User: The target is HicB-like antitoxin of toxin-antitoxin system domain-containing protein: MRYTVVIEKGETSYGAYVPDLPGCVAVGETLEEIKQMIAEAIEFHLEGMLEDGLPIPKPTSIAHEVEVANYIKT

The starting binder is this nanobody, numbered sequentially along its chain: EVQLVESGGGVVQPGRSLRLSCAASGFTLSSYIMHWVRQAPGKGLEWIGNILFSGHANYNPSLKSLVTISRDDSTNTLYLQMNSLRAEDTAIYYCARQAHGYYYFDYWGKGTLVTVSS

Predicted complex (target, then binder):
């Protein structure tokens, strides 16, 4: 079972959220750390849902990248 | 010194809207994931939603159509817009900052009370 993760790069850190698990988020200082932290956050989130007897949301989100014309100038 | 101060609570009639504010000092809101949570009388904490660095917000699915979270970076203020208020929305509302490198909140305010009553 795989959940889609979205990672945001901030000025000093990375944030991540999981579209199919609202409230499952993490913050890390490096890209490697945020990948590890969001994976652990998903496990904690799912364990908490199981303890509460809640149904596990199915992963229904997928990520897609679209190339666009260069609208942004520096 | 980090501080979070909620405001905008009060007594409102069912069906009305209300916007809560959370004034932050001692840190920049856009550098943290910020959350809104509430606690109804005699109940546990209920997560409402969060807002990420970019302004992208995630919501509790049961509340998604009723709430909007936003942030004004020029005033360092977080907002919770609530619409179509119901009696079950009576609660103390808190804003909270997620600790970097951890999965829990390191700061939150004293809360602001919202009472939905006719």
């Amino acid at each position: 079972m795989r959940y889609t993760v979205v990672i945001e790069k901030g000025e000093t850190s990375y944030g991540a959220y999981v579209p199919d698990l609202p409230g499952c988020v993490a913050v890390g200082e490096t890209l490697e750390e945020i990948k590890q932290m969001i994976a652990e956050a998903i496990e904690f989130h799912l364990e908490g849902m199981l303890e509460d007897g809640l149904p596990i949301p199915k992963p229904t989100s997928i990520a897609h990248e679209v190339e666009v014309a260069n609208y942004i100038k520096t | 010194e980090v501080q979070l101060v909620e405001s905008g609570g009060g007594v409102v009639q069912p069906g009305r809207s209300l916007r809560l504010s959370c004034a932050a000092s001692g840190f920049t809101l856009s550098s943290y994931i910020m959350h809104w949570v509430r606690q109804a009388p005699g109940k546990g904490l209920e997560w409402i939603g969060n807002i990420l660095f970019s302004g992208h917000a995630n919501y509790n699915p049961s509340l998604k159509s009723l709430v909007t979270i936003s942030r004004d970076d020029s005033t360092n203020t977080l907002y919770l817009q609530m619409n179509s208020l119901r009696a079950e929305d009576t609660a103390i509302y808190y804003c909270a900052r997620q600790a970097h490198g951890y999965y829990y909140f390191d700061y939150w305010g004293k809360g602001t009370l919202v009472t939905v009553s006719s």

Model: Every structure and binding outcome here is a computed prediction, not a laboratory measurement.

User: The first candidate is L52E, in the binder's CDR2, where leucine rests against target E8 and Y17. How does it compare with the starting design, our incumbent?

Model: It is predicted to bind worse, with no reliable placement on the target. Glutamate probably sacrifices nonpolar contact while putting a negative charge beside target E8.

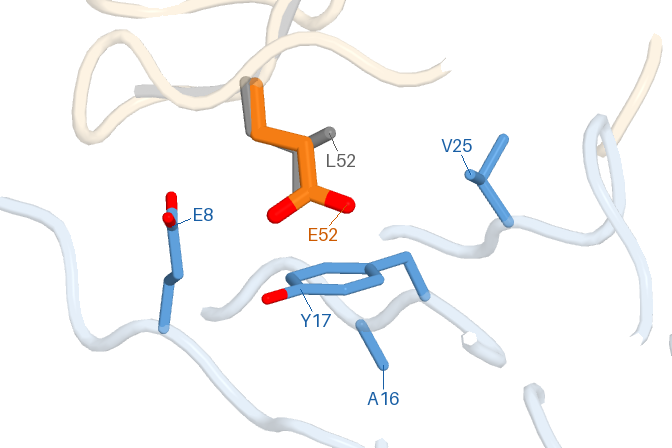
L52E overlaid on the incumbent's pose near target E8 and Y17, with the old side chain gray, the new one orange and target residues blue. The close-ups each come from a single predicted structure, whose polar contacts are dashed; only those that persist from model to model count as bonds in the text.

User: Binder N58, also in CDR2, touches target Y17. Evaluate N58Y.

Model: It probably underperforms the incumbent, and its modelled position is uncertain. A rigid aromatic ring may be too bulky for this spot.

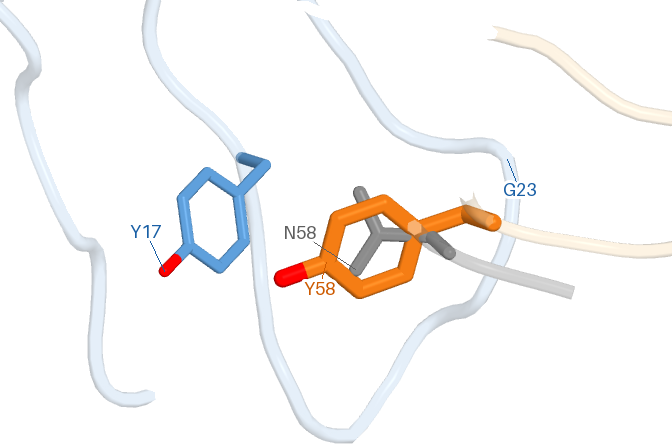
N58Y beside target Y17 and G23.

User: Binder L52 touches target E8 and Y17. Its neighbor F53 lies against target G10, Y14 and G15, its backbone hydrogen-bonding to E8. In CDR3, G101 pairs backbone to backbone with target V27. Predict the consequence of L52I/F53W/G101R.

Model: Weaker engagement is expected. No dependable complex emerges, and this candidate alone cannot separate the three edits.

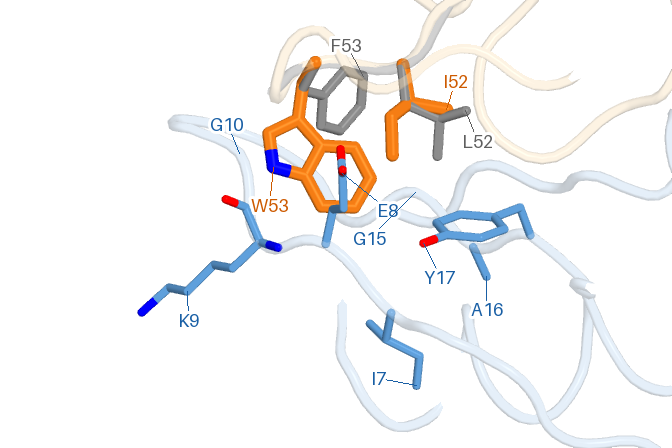
L52I and F53W overlaid on the incumbent's pose near target E8, G10, G15 and Y17.

User: In CDR1, binder I33 sits against target V25 and V27. Does I33L send binding up, down or flat?

Model: Down, by prediction, with no trustworthy pose. Leucine is similarly hydrophobic, so shape probably matters against this target strand.

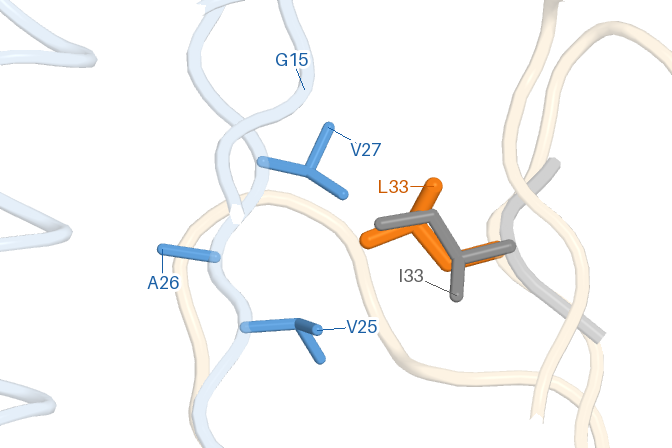
I33L beside target G15, V25 and V27.

User: What is the effect of L52I alone, at the leucine facing target E8 and Y17?

Model: Negative, in the prediction, and the binder's placement is unresolved. Branching nearer the backbone may disturb the fit in this version of the interface.

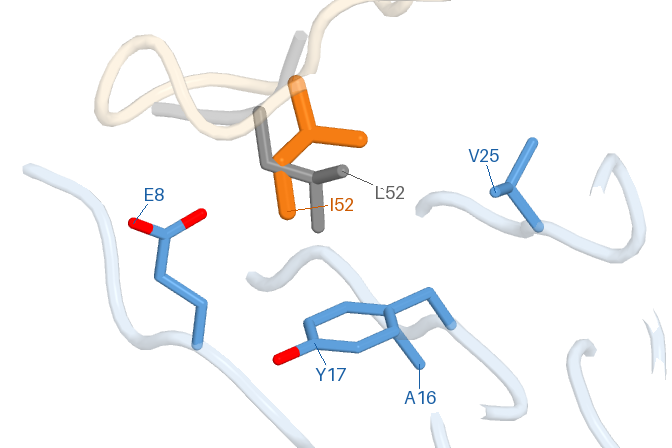
L52I beside target E8 and Y17.

User: Binder F53 contacts target E8, G10, Y14 and G15, CDR2's H56 touches and hydrogen-bonds to target Y17, and binder G101 bonds to target V27. Tag F53R/H56R/G101F as better, worse or tie.

Model: Worse is the prediction, without a convincing bound arrangement. Losing two rings or crowding the glycine's backbone pairing could hurt, but no single edit can be blamed.

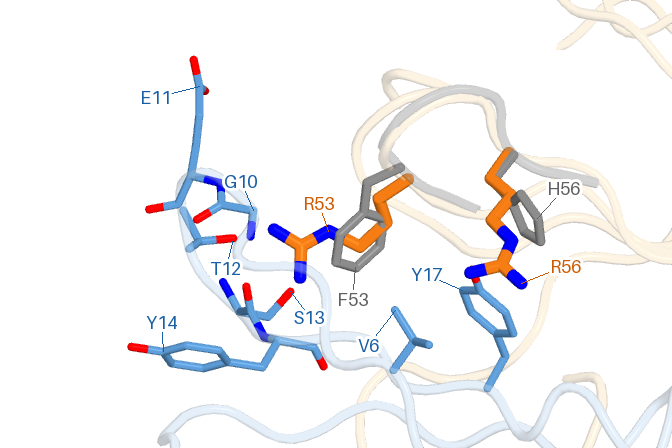
F53R and H56R overlaid on the incumbent's pose near target G10, Y14 and Y17.

User: F53S replaces the binder ring lying over target G10, Y14 and G15. How does it compare with the incumbent?

Model: It is predicted to bind worse, and its contacts cannot be assigned reliably. Glycines leave the target's backbone accessible to a flat ring, and serine is probably too small to cover that surface.

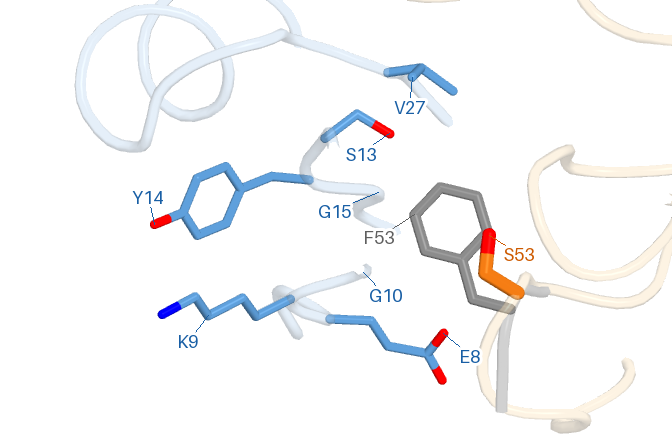
F53S overlaid on the incumbent's pose near target G10, Y14 and G15.

User: Evaluate L52H, at the binder leucine touching target E8 and Y17.

Model: It is expected to underperform, with no settled position on the target. Histidine may be too polar to replace leucine against the ring of target Y17.

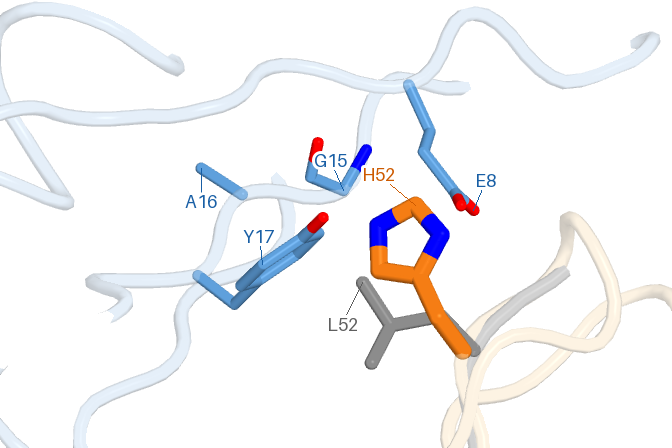
L52H overlaid on the incumbent's pose near target E8 and Y17.

User: Binder Y59, in CDR2, only grazes target P22. Predict what Y59F does to engagement.

Model: Little change is predicted, and the starting design remains the incumbent. Phenylalanine brushes the same proline, suggesting that the hydroxyl adds little.

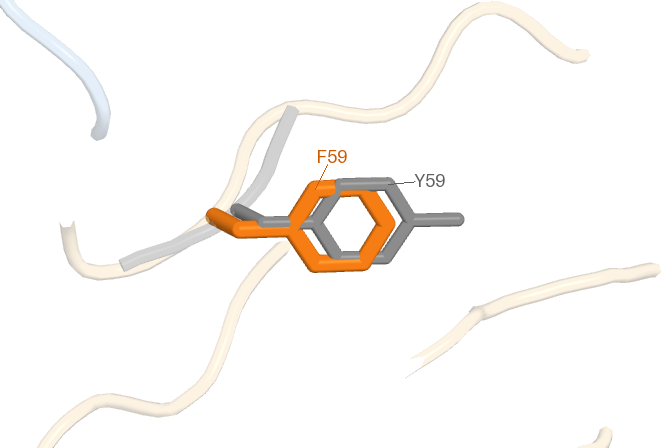
Y59F, with no target residue close enough to be drawn.

User: L52K puts lysine where binder leucine meets target E8 and Y17. Up, down or flat?

Model: Predicted binding goes down, and no credible pose appears. Any attraction to target E8 apparently fails to make up for losing leucine's nonpolar fit.

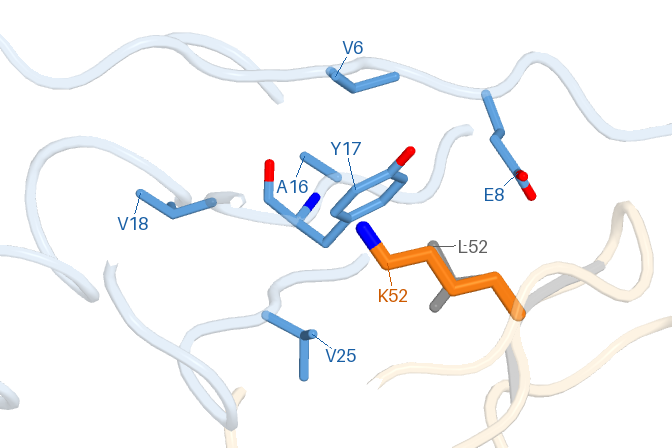
L52K overlaid on the incumbent's pose near target E8 and Y17.

User: I33Y replaces the binder isoleucine resting on target V25 and V27. What is the effect?

Model: Positive, and the predicted gain is large, so I33Y is carried forward. Tyrosine keeps both valine contacts, reaches target G15, and hydrogen-bonds to target E8 and the backbone of A16. Binder F53 also gains packing against target E8, while target Y17 loses its hydrogen bond with binder H56 and its contact with binder N58. The likely advantage is a ring that covers the hydrophobic strand surface while its hydroxyl reaches polar partners beyond.

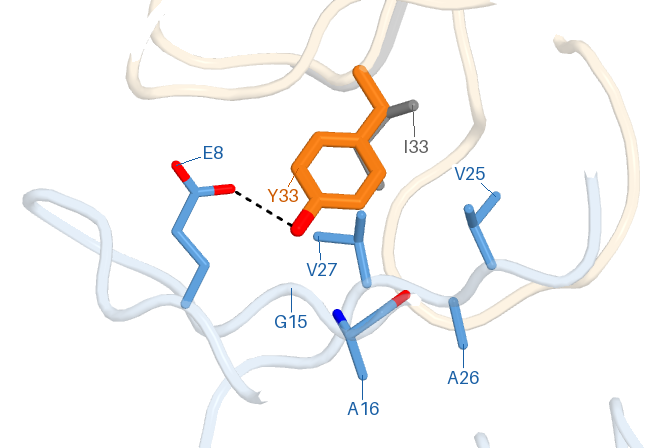
I33Y among target E8, G15, A16, V25 and V27.

User: In this new incumbent, binder L52 leans on target Y17. Tag L52I here as better, worse or tie.

Model: A predicted tie, so leucine stays. Isoleucine touches target E8 and Y17, and binder Y102 gains contact with target M37. The same edit hurt earlier, which suggests that binder Y33 makes the interface more tolerant.

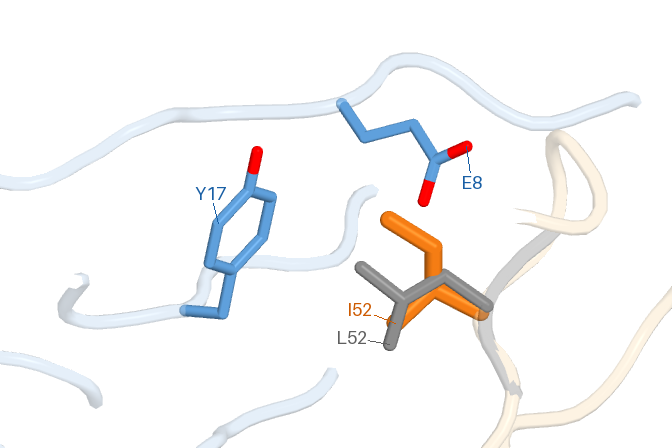
L52I next to target E8 and Y17.

User: Binder Y33 covers target G15, V25 and V27 and hydrogen-bonds to E8 and A16. How does Y33Q compare with the incumbent?

Model: It is predicted to bind far worse, and cannot be placed with confidence. Glutamine can form hydrogen bonds, but probably lacks the reach and broad surface needed here.

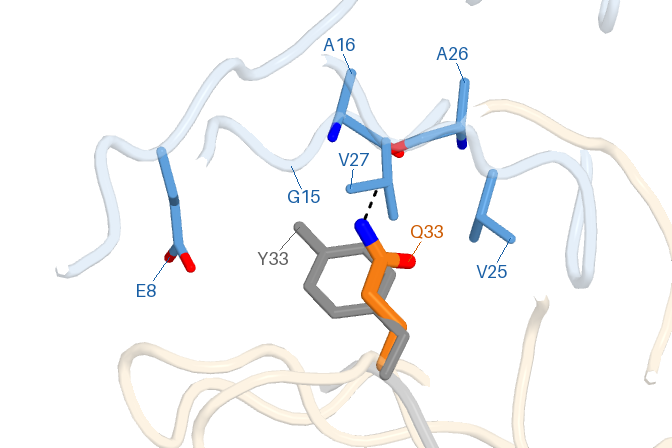
Y33Q among target E8, A16, V25 and V27.

User: Binder L52 touches target Y17. In CDR3, H100 touches target V27, while Y103 lies against M37, A41 and F44 on the target's helix, hydrogen-bonding to E40 and the backbone of M37. Evaluate L52F/H100A/Y103G.

Model: It is predicted to outperform the incumbent, so all three edits join I33Y. Binder F52 keeps the contact with target Y17, whereas A100 and G103 only skim target V27 and F44, respectively. Binder N58, Q98 and Y102 gain contacts with target P22, V25 and M37, in that order, and binder H56 loses its packing against target Y17. Smaller side chains may let CDR3 settle differently, but no edit is tested alone, so the credit belongs to the set.

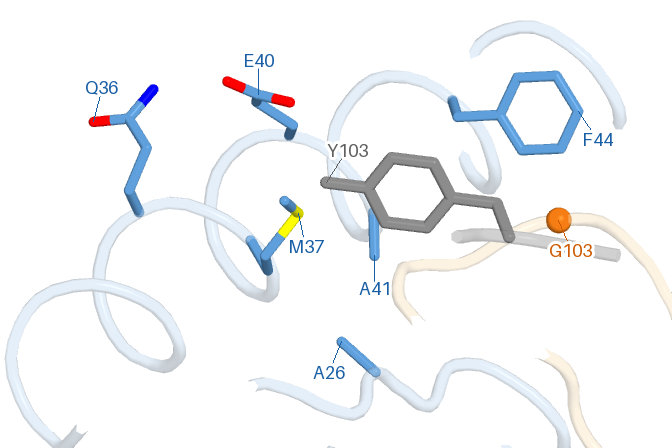
Y103G beside target M37, E40, A41 and F44.

User: Binder N58 now rests on target P22. Predict the consequence of N58Q.

Model: Stronger engagement is expected, and this candidate becomes the incumbent. Glutamine keeps the proline contact and adds a hydrogen bond to the backbone of target V18. Its extra methylene probably brings the amide within reach, without the bulk of the tyrosine tried in the starting design.

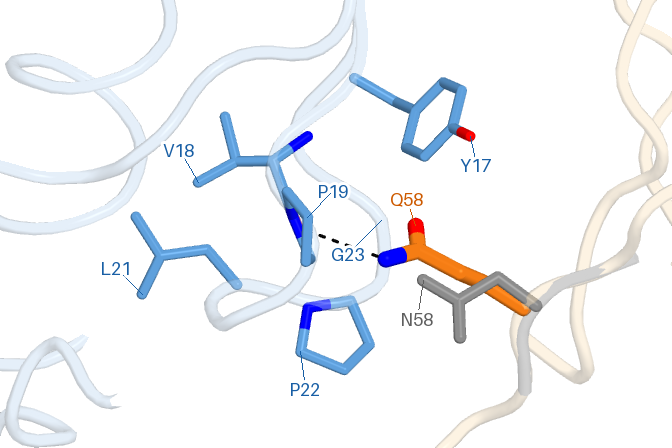
N58Q beside target V18 and P22.

User: Binder Y33 lies against target E8, G15, V25 and V27, with hydrogen bonds to E8 and A16. Is Y33R up, down or flat?

Model: Sharply down in the prediction, with no well-defined complex, so the incumbent stays. Arginine could in principle pair with target E8, but its flexible, charged side chain probably cannot reproduce tyrosine's fit over the valines.

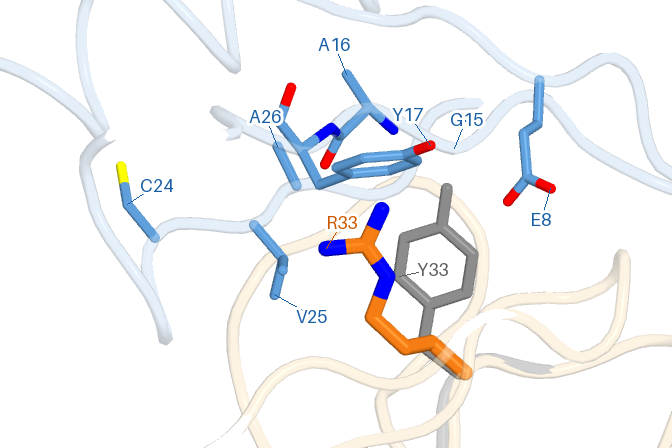
Y33R overlaid on the incumbent's pose near target E8, G15, A16 and V25.

User: Which design is best overall?

Model: I33Y/L52F/N58Q/H100A/Y103G is predicted to bind far better than the start, with a confidently modelled interface. Its sequence is: EVQLVESGGGVVQPGRSLRLSCAASGFTLSSYYMHWVRQAPGKGLEWIGNIFFSGHAQYNPSLKSLVTISRDDSTNTLYLQMNSLRAEDTAIYYCARQAAGYGYFDYWGKGTLVTVSS

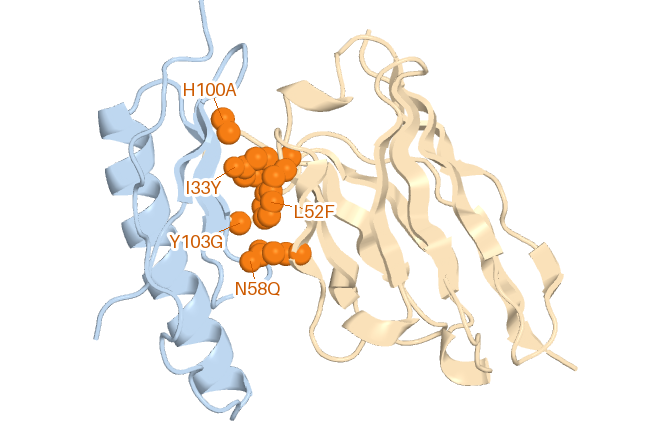
The final complex, with the target pale blue, the binder pale orange and side chains that differ from the start as orange spheres.

User: What does this target want from a binder?

Model: The predictions favor aromatic cover over its strands, secured by hydrogen bonds. The clearest preference is tyrosine at binder position 33, spanning target G15, V25 and V27 while bonding to E8 and the A16 backbone.

In CDR2, they favor a nonpolar residue at 52 against target Y17, phenylalanine at 53 over target G10, Y14 and G15, and glutamine at 58 reaching the backbone of target V18. Binder S54 also bonds to target E8, and framework residues W47 and P61 meet target P22, though these three binder positions are untested.

In the final CDR3, G101 pairs with the backbone of target V27, and Y102 covers target M37, A41 and F44 while bonding to E40. Small residues at binder positions 100 and 103 are supported only in combination with F52.

The predictions argue against charged residues or histidine at binder position 52, serine at 53, tyrosine at 58, and leucine, glutamine or arginine at 33. Near target E8, they favor a good nonpolar fit and neutral hydrogen bonds over simply adding a positive charge.